Tuning a minibinder against chloramphenicol acetyltransferase

A tryptophan stands out from a strand of this target, a chloramphenicol acetyltransferase from Bacillota, and offers its broad ring to an 88-residue minibinder. All structures and binding outcomes here come from computed predictions, and none is measured.

Target sequence: MIGNDVWIGYEAVILAGVTIGDGAIIGTRALVTRDVAPYTIVGGVPARELRLRFPEETIAELLTLKWWDWPIELIQSNIAALQSGDIRRLKAACPHQTHI

Starting binder: SSASVRIKEDPETGKWYLEVEVDGKTHELHPNAAKGKARPESAEEFLIEALIQMRLIEADVPDDPEMARDAKAVTDALRAELRALRAQ

A model of the two together, with the target as the first chain:
């Protein structure tokens, strides 16, 4: 299964039954043999984690917010916060109930 | 350079994704796959969602020159497709 906000690079191969987490980036010609965690960049043959896009705590908050489901104008208004992982600003913008 | 953008549907989930080919290199973007059989209201809306995704990805890609070049090429192809769609 392939999550939201995923980019799969040229000639990447993803084996059957593998799950690609939300916000993952799959490098060019990567051979993905195992599940890819959310907001993780992988590459190589076999694919390995190259880095996380954000700190683990930030990733967890982004997954709770599910900003890809927001109205498109709200997403556009918060691009800088999404780029930097500014969770405080994103929580304030979230149209759904959220934790304190 | 040559480019094509195709909206595809995952046959298992009904979710839309994009196949973007630039100079013989085909990439897949899954910007908003949450809707099951529901789709963005239009191809234009979906391309805008994809361009937003590319802005976010570009912030993370610059550490890898090849991926940064590919991200730029994909972004340019999406912008060209959006312009073409709006000209119709």

That tryptophan is the target's Trp7. The binder's third strand pairs with the target backbone beside it and runs toward the target's Tyr10. The binder's first helix lies across the target's Ile72, Ile75, Ile79 and Leu82, while its second helix covers Trp7. Each mutant is made from, and compared with, the working design, meaning the best so far.

After K25E, the binder is predicted to bind more loosely. Lys25, on the third strand, rests against the target's Tyr10, and glutamate does too. The binder's His27 gains a hydrogen bond to Trp7, but its Met67 loses the target's Trp7 and Gly27. The charge reversal or that lost packing may be responsible, and lysine stays.

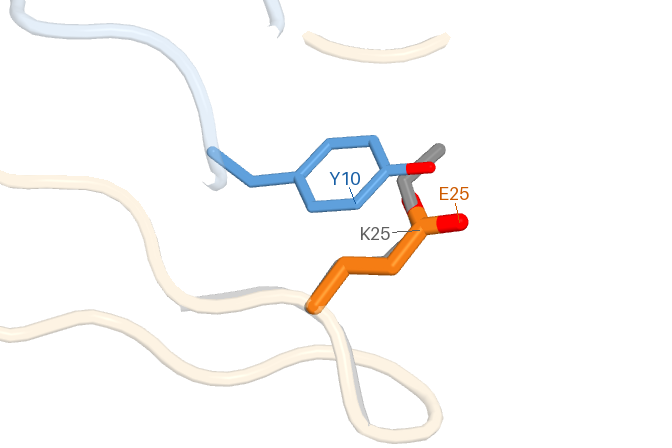
K25E beside the target's Tyr10, with the old side chain gray, the new one orange and target residues blue. The close-ups each come from a single predicted structure, whose polar contacts are dashed; the text goes by what most predictions agree on, which may be fewer bonds.

Under L56A, predicted affinity falls sharply. Leu56, in the first helix, sits among the target's Trp67, Ile79, Leu82 and Gln83. With alanine, no reliable bound arrangement emerges. A methyl group presumably cannot fill this largely hydrophobic pocket, so leucine is kept.

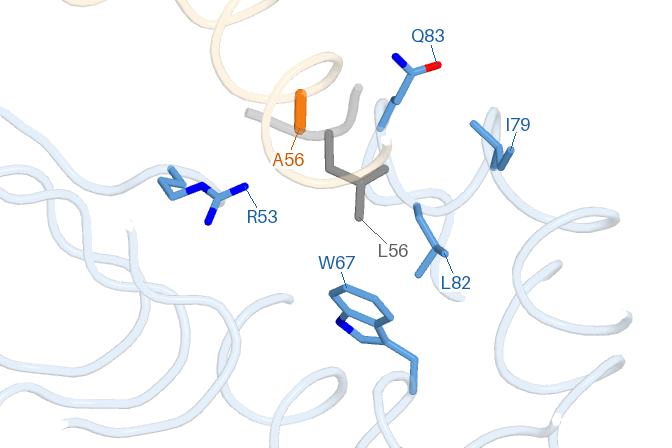
L56A with the target's Trp67, Ile79, Leu82 and Gln83.

According to the prediction, the E66I mutant binds about as well as the working design. Glu66, in the second helix, only grazes the target's Thr28, and isoleucine finds no consistent partner. A greasy side chain seems to add little without a surface to cover, and the mutation is set aside.

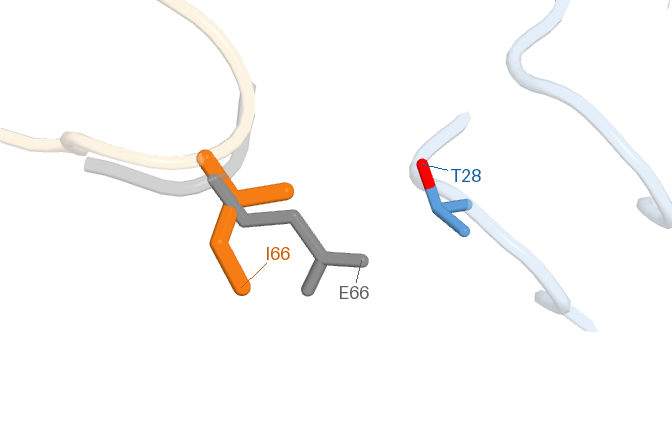
E66I near the target's Thr28.

With E28M, computed binding comes out about equal. Glutamate and methionine both lie against the target's Ile8 and hydrogen-bond to it backbone to backbone. That strand pairing uses no side-chain atoms, which may explain the tolerance. Glu28 remains.

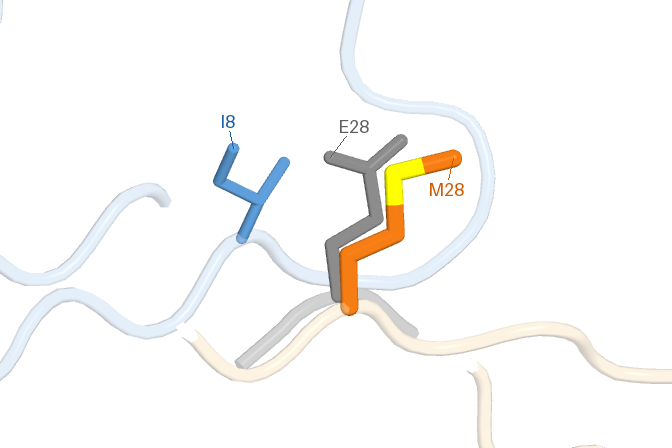
E28M beside the target's Ile8.

The predicted binding call for R55K is essentially no change. Like Arg55 in the first helix, lysine leans on the target's Ile79 and keeps a backbone hydrogen bond to Gln83. Their long aliphatic stems appear interchangeable here. Elsewhere, the binder's Pro62 reaches the target's Ile41, while its Asp63 loses a salt bridge to the target's Arg51. Arginine is retained.

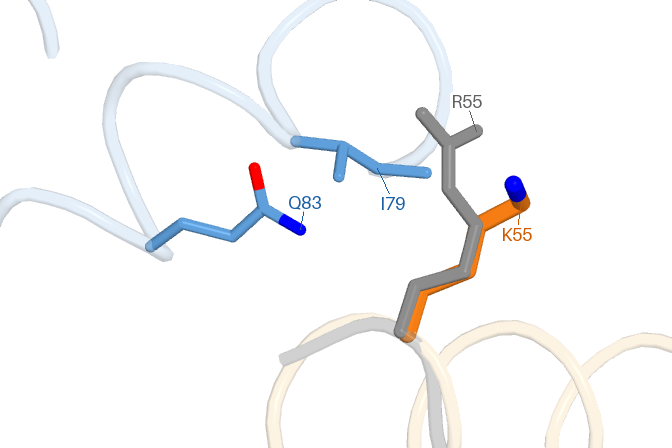
R55K with the target's Ile79 and Gln83.

After I57V, the binder is expected to bind much as before. Valine is one carbon smaller, yet still meets the target's Trp7 and Ile25 from the first helix. Either branched hydrophobic residue seems sufficient, and Ile57 stays.

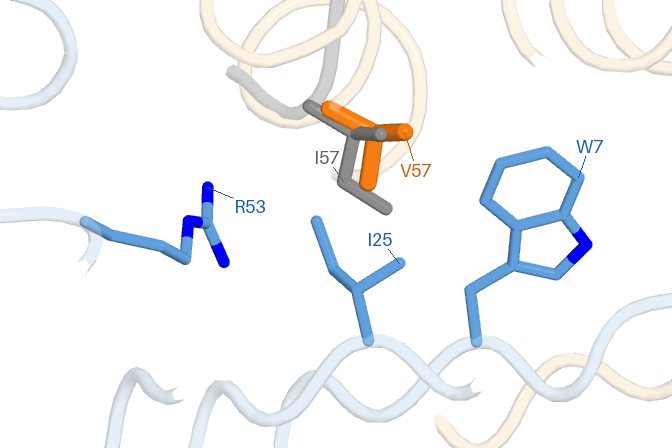
I57V against the target's Trp7 and Ile25.

Under L56W, modelled affinity moves downward. Tryptophan keeps the target's Leu82 and Gln83, hydrogen-bonds to the Leu82 backbone and reaches Phe54 and Leu62, but gives up Trp67 and Ile79. The ring is probably too large to sit where leucine does, and the mutant is dropped.

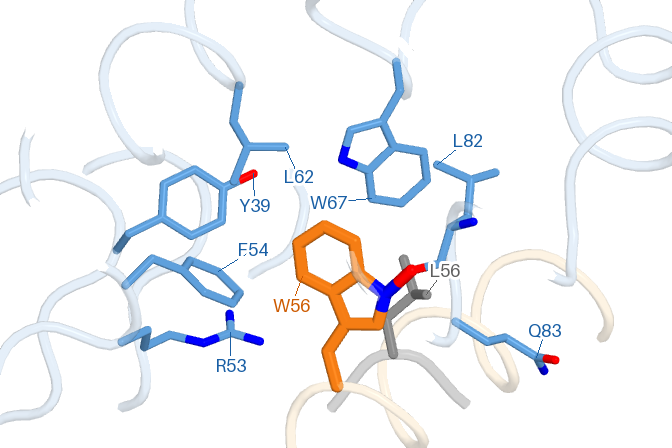
L56W among the target's Phe54, Leu62, Trp67, Leu82 and Gln83.

The H27N mutant is predicted to bind better than the working design. His27, on the third strand, lies against the target's Trp7 and Tyr10 and hydrogen-bonds to the Tyr10 backbone. Asparagine keeps that bond and the Trp7 packing, trades the Tyr10 packing for Gly9, and adds a hydrogen bond to Trp7. The binder's Asp60, Val61 and Met67 also pick up the target's Ile41, Trp7 and Ile25, respectively. The smaller amide may let the surfaces settle together, and H27N is carried forward.

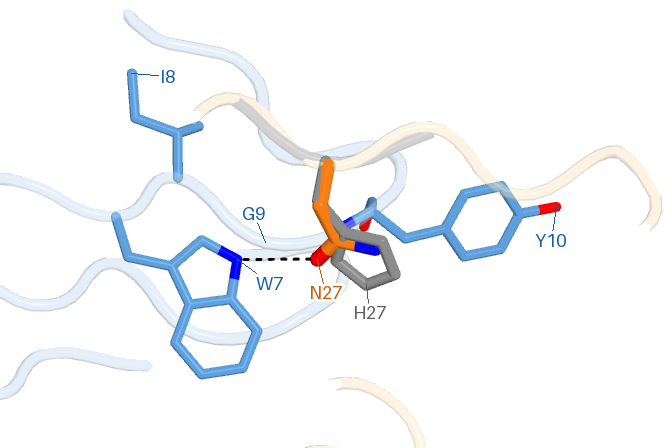
H27N with the target's Trp7, Gly9 and Tyr10.

With R55T, computed binding comes out weaker. Threonine preserves the backbone hydrogen bond to the target's Gln83 but no longer covers Ile79, which the binder's Leu56 also loses. The bond from the binder's Asn27 to Trp7 disappears too. Since lysine is tolerated, side-chain reach may matter here, and Arg55 stays.

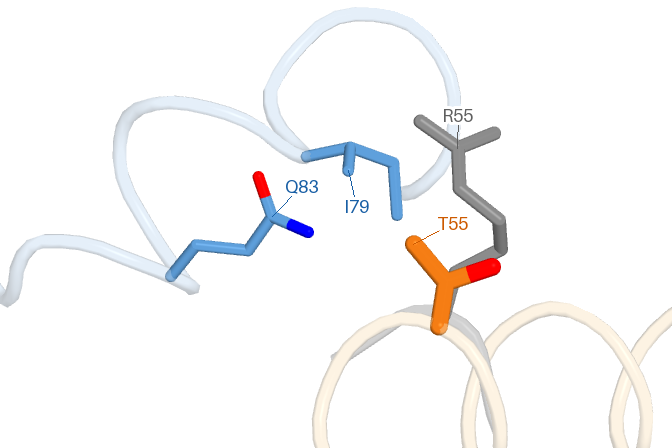
R55T near the target's Ile79 and Gln83.

The predicted call for E28Q is a gain. Glutamine keeps glutamate's pairing and packing with the target's Ile8, and the binder's Gln53 gains a hydrogen bond to the backbone of the target's Asp5. Methionine also removes the charge, without benefit, so neutrality alone is probably not the explanation. The contacts leave the cause uncertain, but E28Q joins the working design.

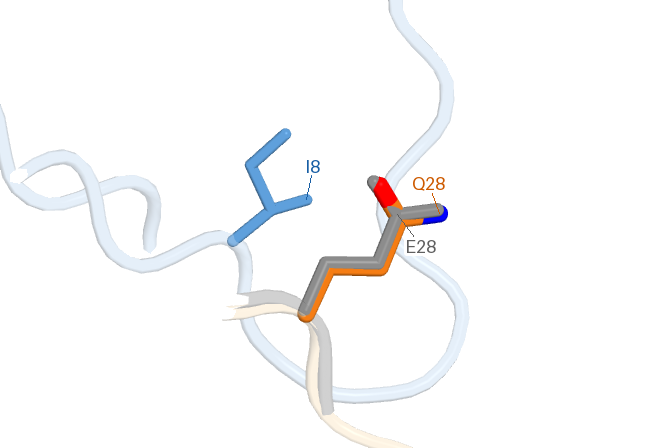
E28Q beside the target's Ile8.

After V61Y, the binder is predicted to hold on less tightly. Both side chains touch the target's Trp7 from the first helix. With tyrosine, however, the binder's Gln28 loses its packing on the target's Ile8, and its Gln53 loses the bond to Asp5. The added bulk may nudge the binder out of position, so valine is kept.

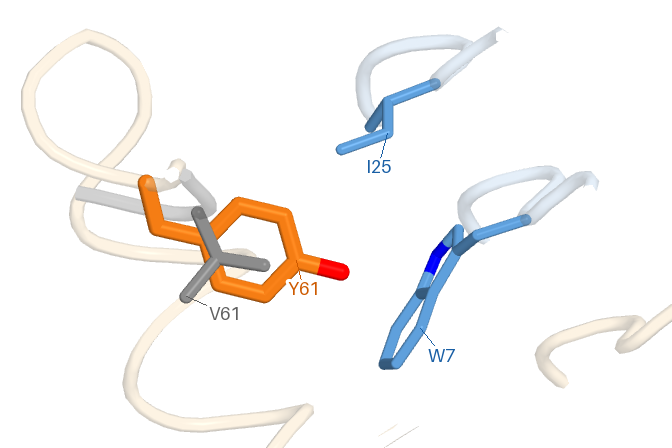
V61Y with the target's Trp7 and Ile25.

Under I52A, expected affinity declines. In the working design, Ile52 of the first helix presses against the target's Ile72 and Gln76, whereas alanine merely brushes Ile72, Ile75 and Ile79. This hydrophobic face probably needs a larger side chain to cover it, and isoleucine remains.

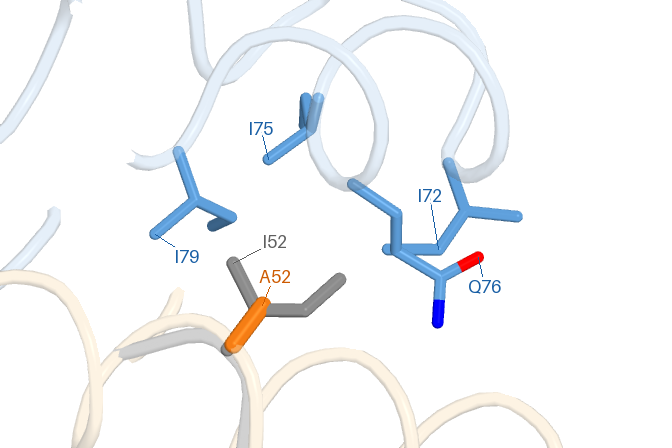
I52A facing the target's Ile72, Ile75, Gln76 and Ile79.

According to the prediction, the D70G mutant binds worse than the working design. Asp70, in the second helix, rests on the target's Trp7, which glycine hardly reaches. Glycine also tends to destabilize helices. Either effect could outweigh the new contacts between the binder's Glu66 and the target's Tyr10, and the mutation is discarded.

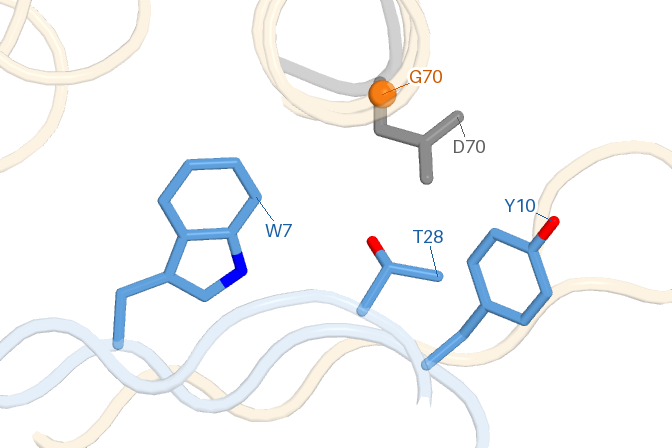
D70G near the target's Trp7 and Tyr10.

With A71N, modelled binding comes out weaker. Both residues touch the target's Trp7 from the second helix, so the contacts do not explain the result. A larger, polar side chain may suit this spot beside the ring poorly. Ala71 stays.

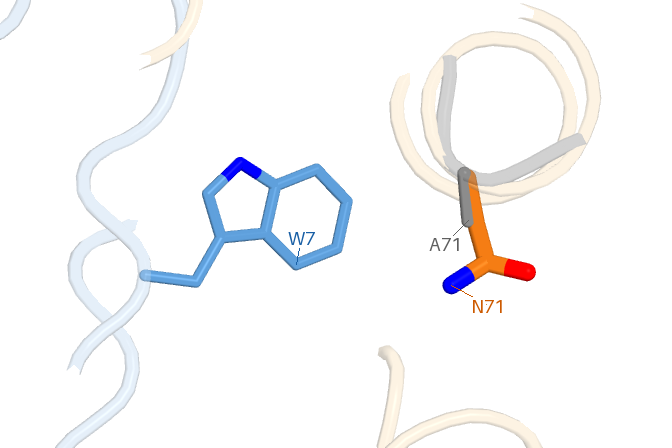
A71N against the target's Trp7.

For K25R, the predicted call is a gain. Arginine lies on the target's Tyr10 as lysine does, although it comes near the like charge of the target's Arg29. Its flat, positive guanidinium group may suit the aromatic ring better, an inference consistent with glutamate faring poorly here. K25R is carried forward.

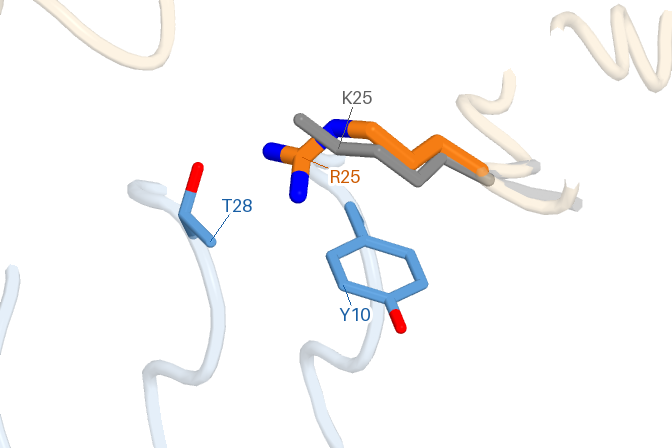
K25R beside the target's Tyr10 and Thr28.

After L56F, the binder is expected to bind more loosely. Phenylalanine keeps the target's Trp67, Ile79 and Leu82 and adds Gln83, but the backbone hydrogen bond to the target's Arg53 goes. Farther away, the binder's Asn27 loses its bond to Trp7, and its Met67 leaves the target's Trp7 and Ile25. The rigid ring may shift the whole binder, so leucine stays.

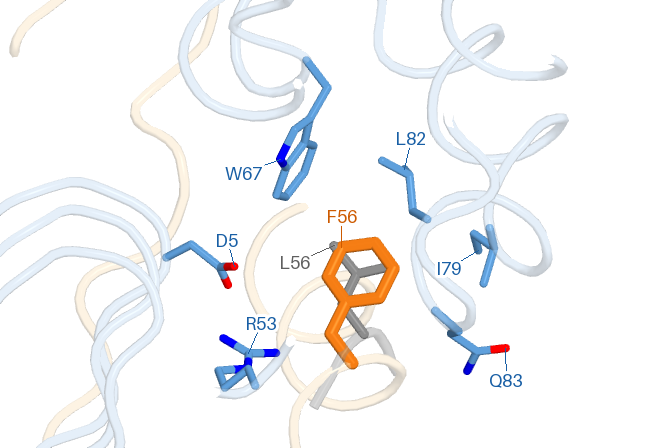
L56F with the target's Arg53, Trp67, Ile79, Leu82 and Gln83.

The best design overall combines H27N, E28Q and K25R, all on the third strand. It is predicted to bind far better than the starting binder, with a confidently modelled interface.

Final binder: SSASVRIKEDPETGKWYLEVEVDGRTNQLHPNAAKGKARPESAEEFLIEALIQMRLIEADVPDDPEMARDAKAVTDALRAELRALRAQ

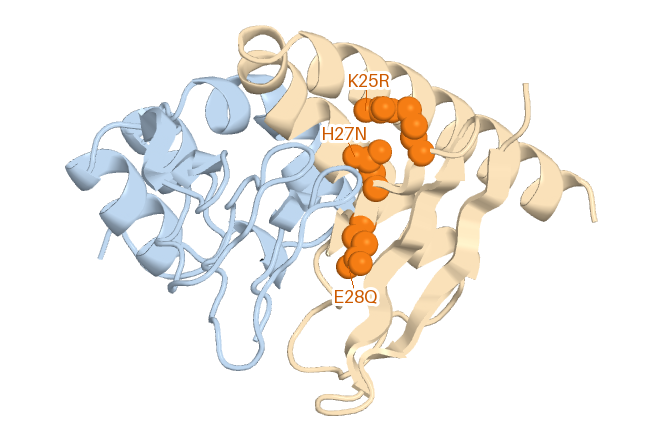
The final complex, with the target pale blue, the binder pale orange and the side chains that differ from the start as orange spheres.

Taken together, the predictions favor a binder that fills the target's hydrophobic patches closely. Binder position 56 appears the most demanding: leucine suits the pocket at the target's Trp67, Ile79 and Leu82, while alanine seems too small and aromatic rings too bulky. Nearby, the predictions favor isoleucine over alanine at 52, and a long arginine or lysine over threonine at 55.

Around the target's Trp7, they favor compact binder residues: asparagine at 27, isoleucine or valine at 57, valine at 61, aspartate at 70 and alanine at 71. Tyrosine at 61, glycine at 70 and asparagine at 71 are choices to avoid, and a hydrophobic residue at 66 brings no predicted benefit.

Along the binder's strand, the favored design keeps the backbone pairing at 28 and 30, with glutamine at 28, and sets arginine at 25 against the target's Tyr10, where glutamate is disfavored. It also has Asp60 and Asp63 forming salt bridges with the target's Arg51 and Arg53 patch, though no mutant tests those positions.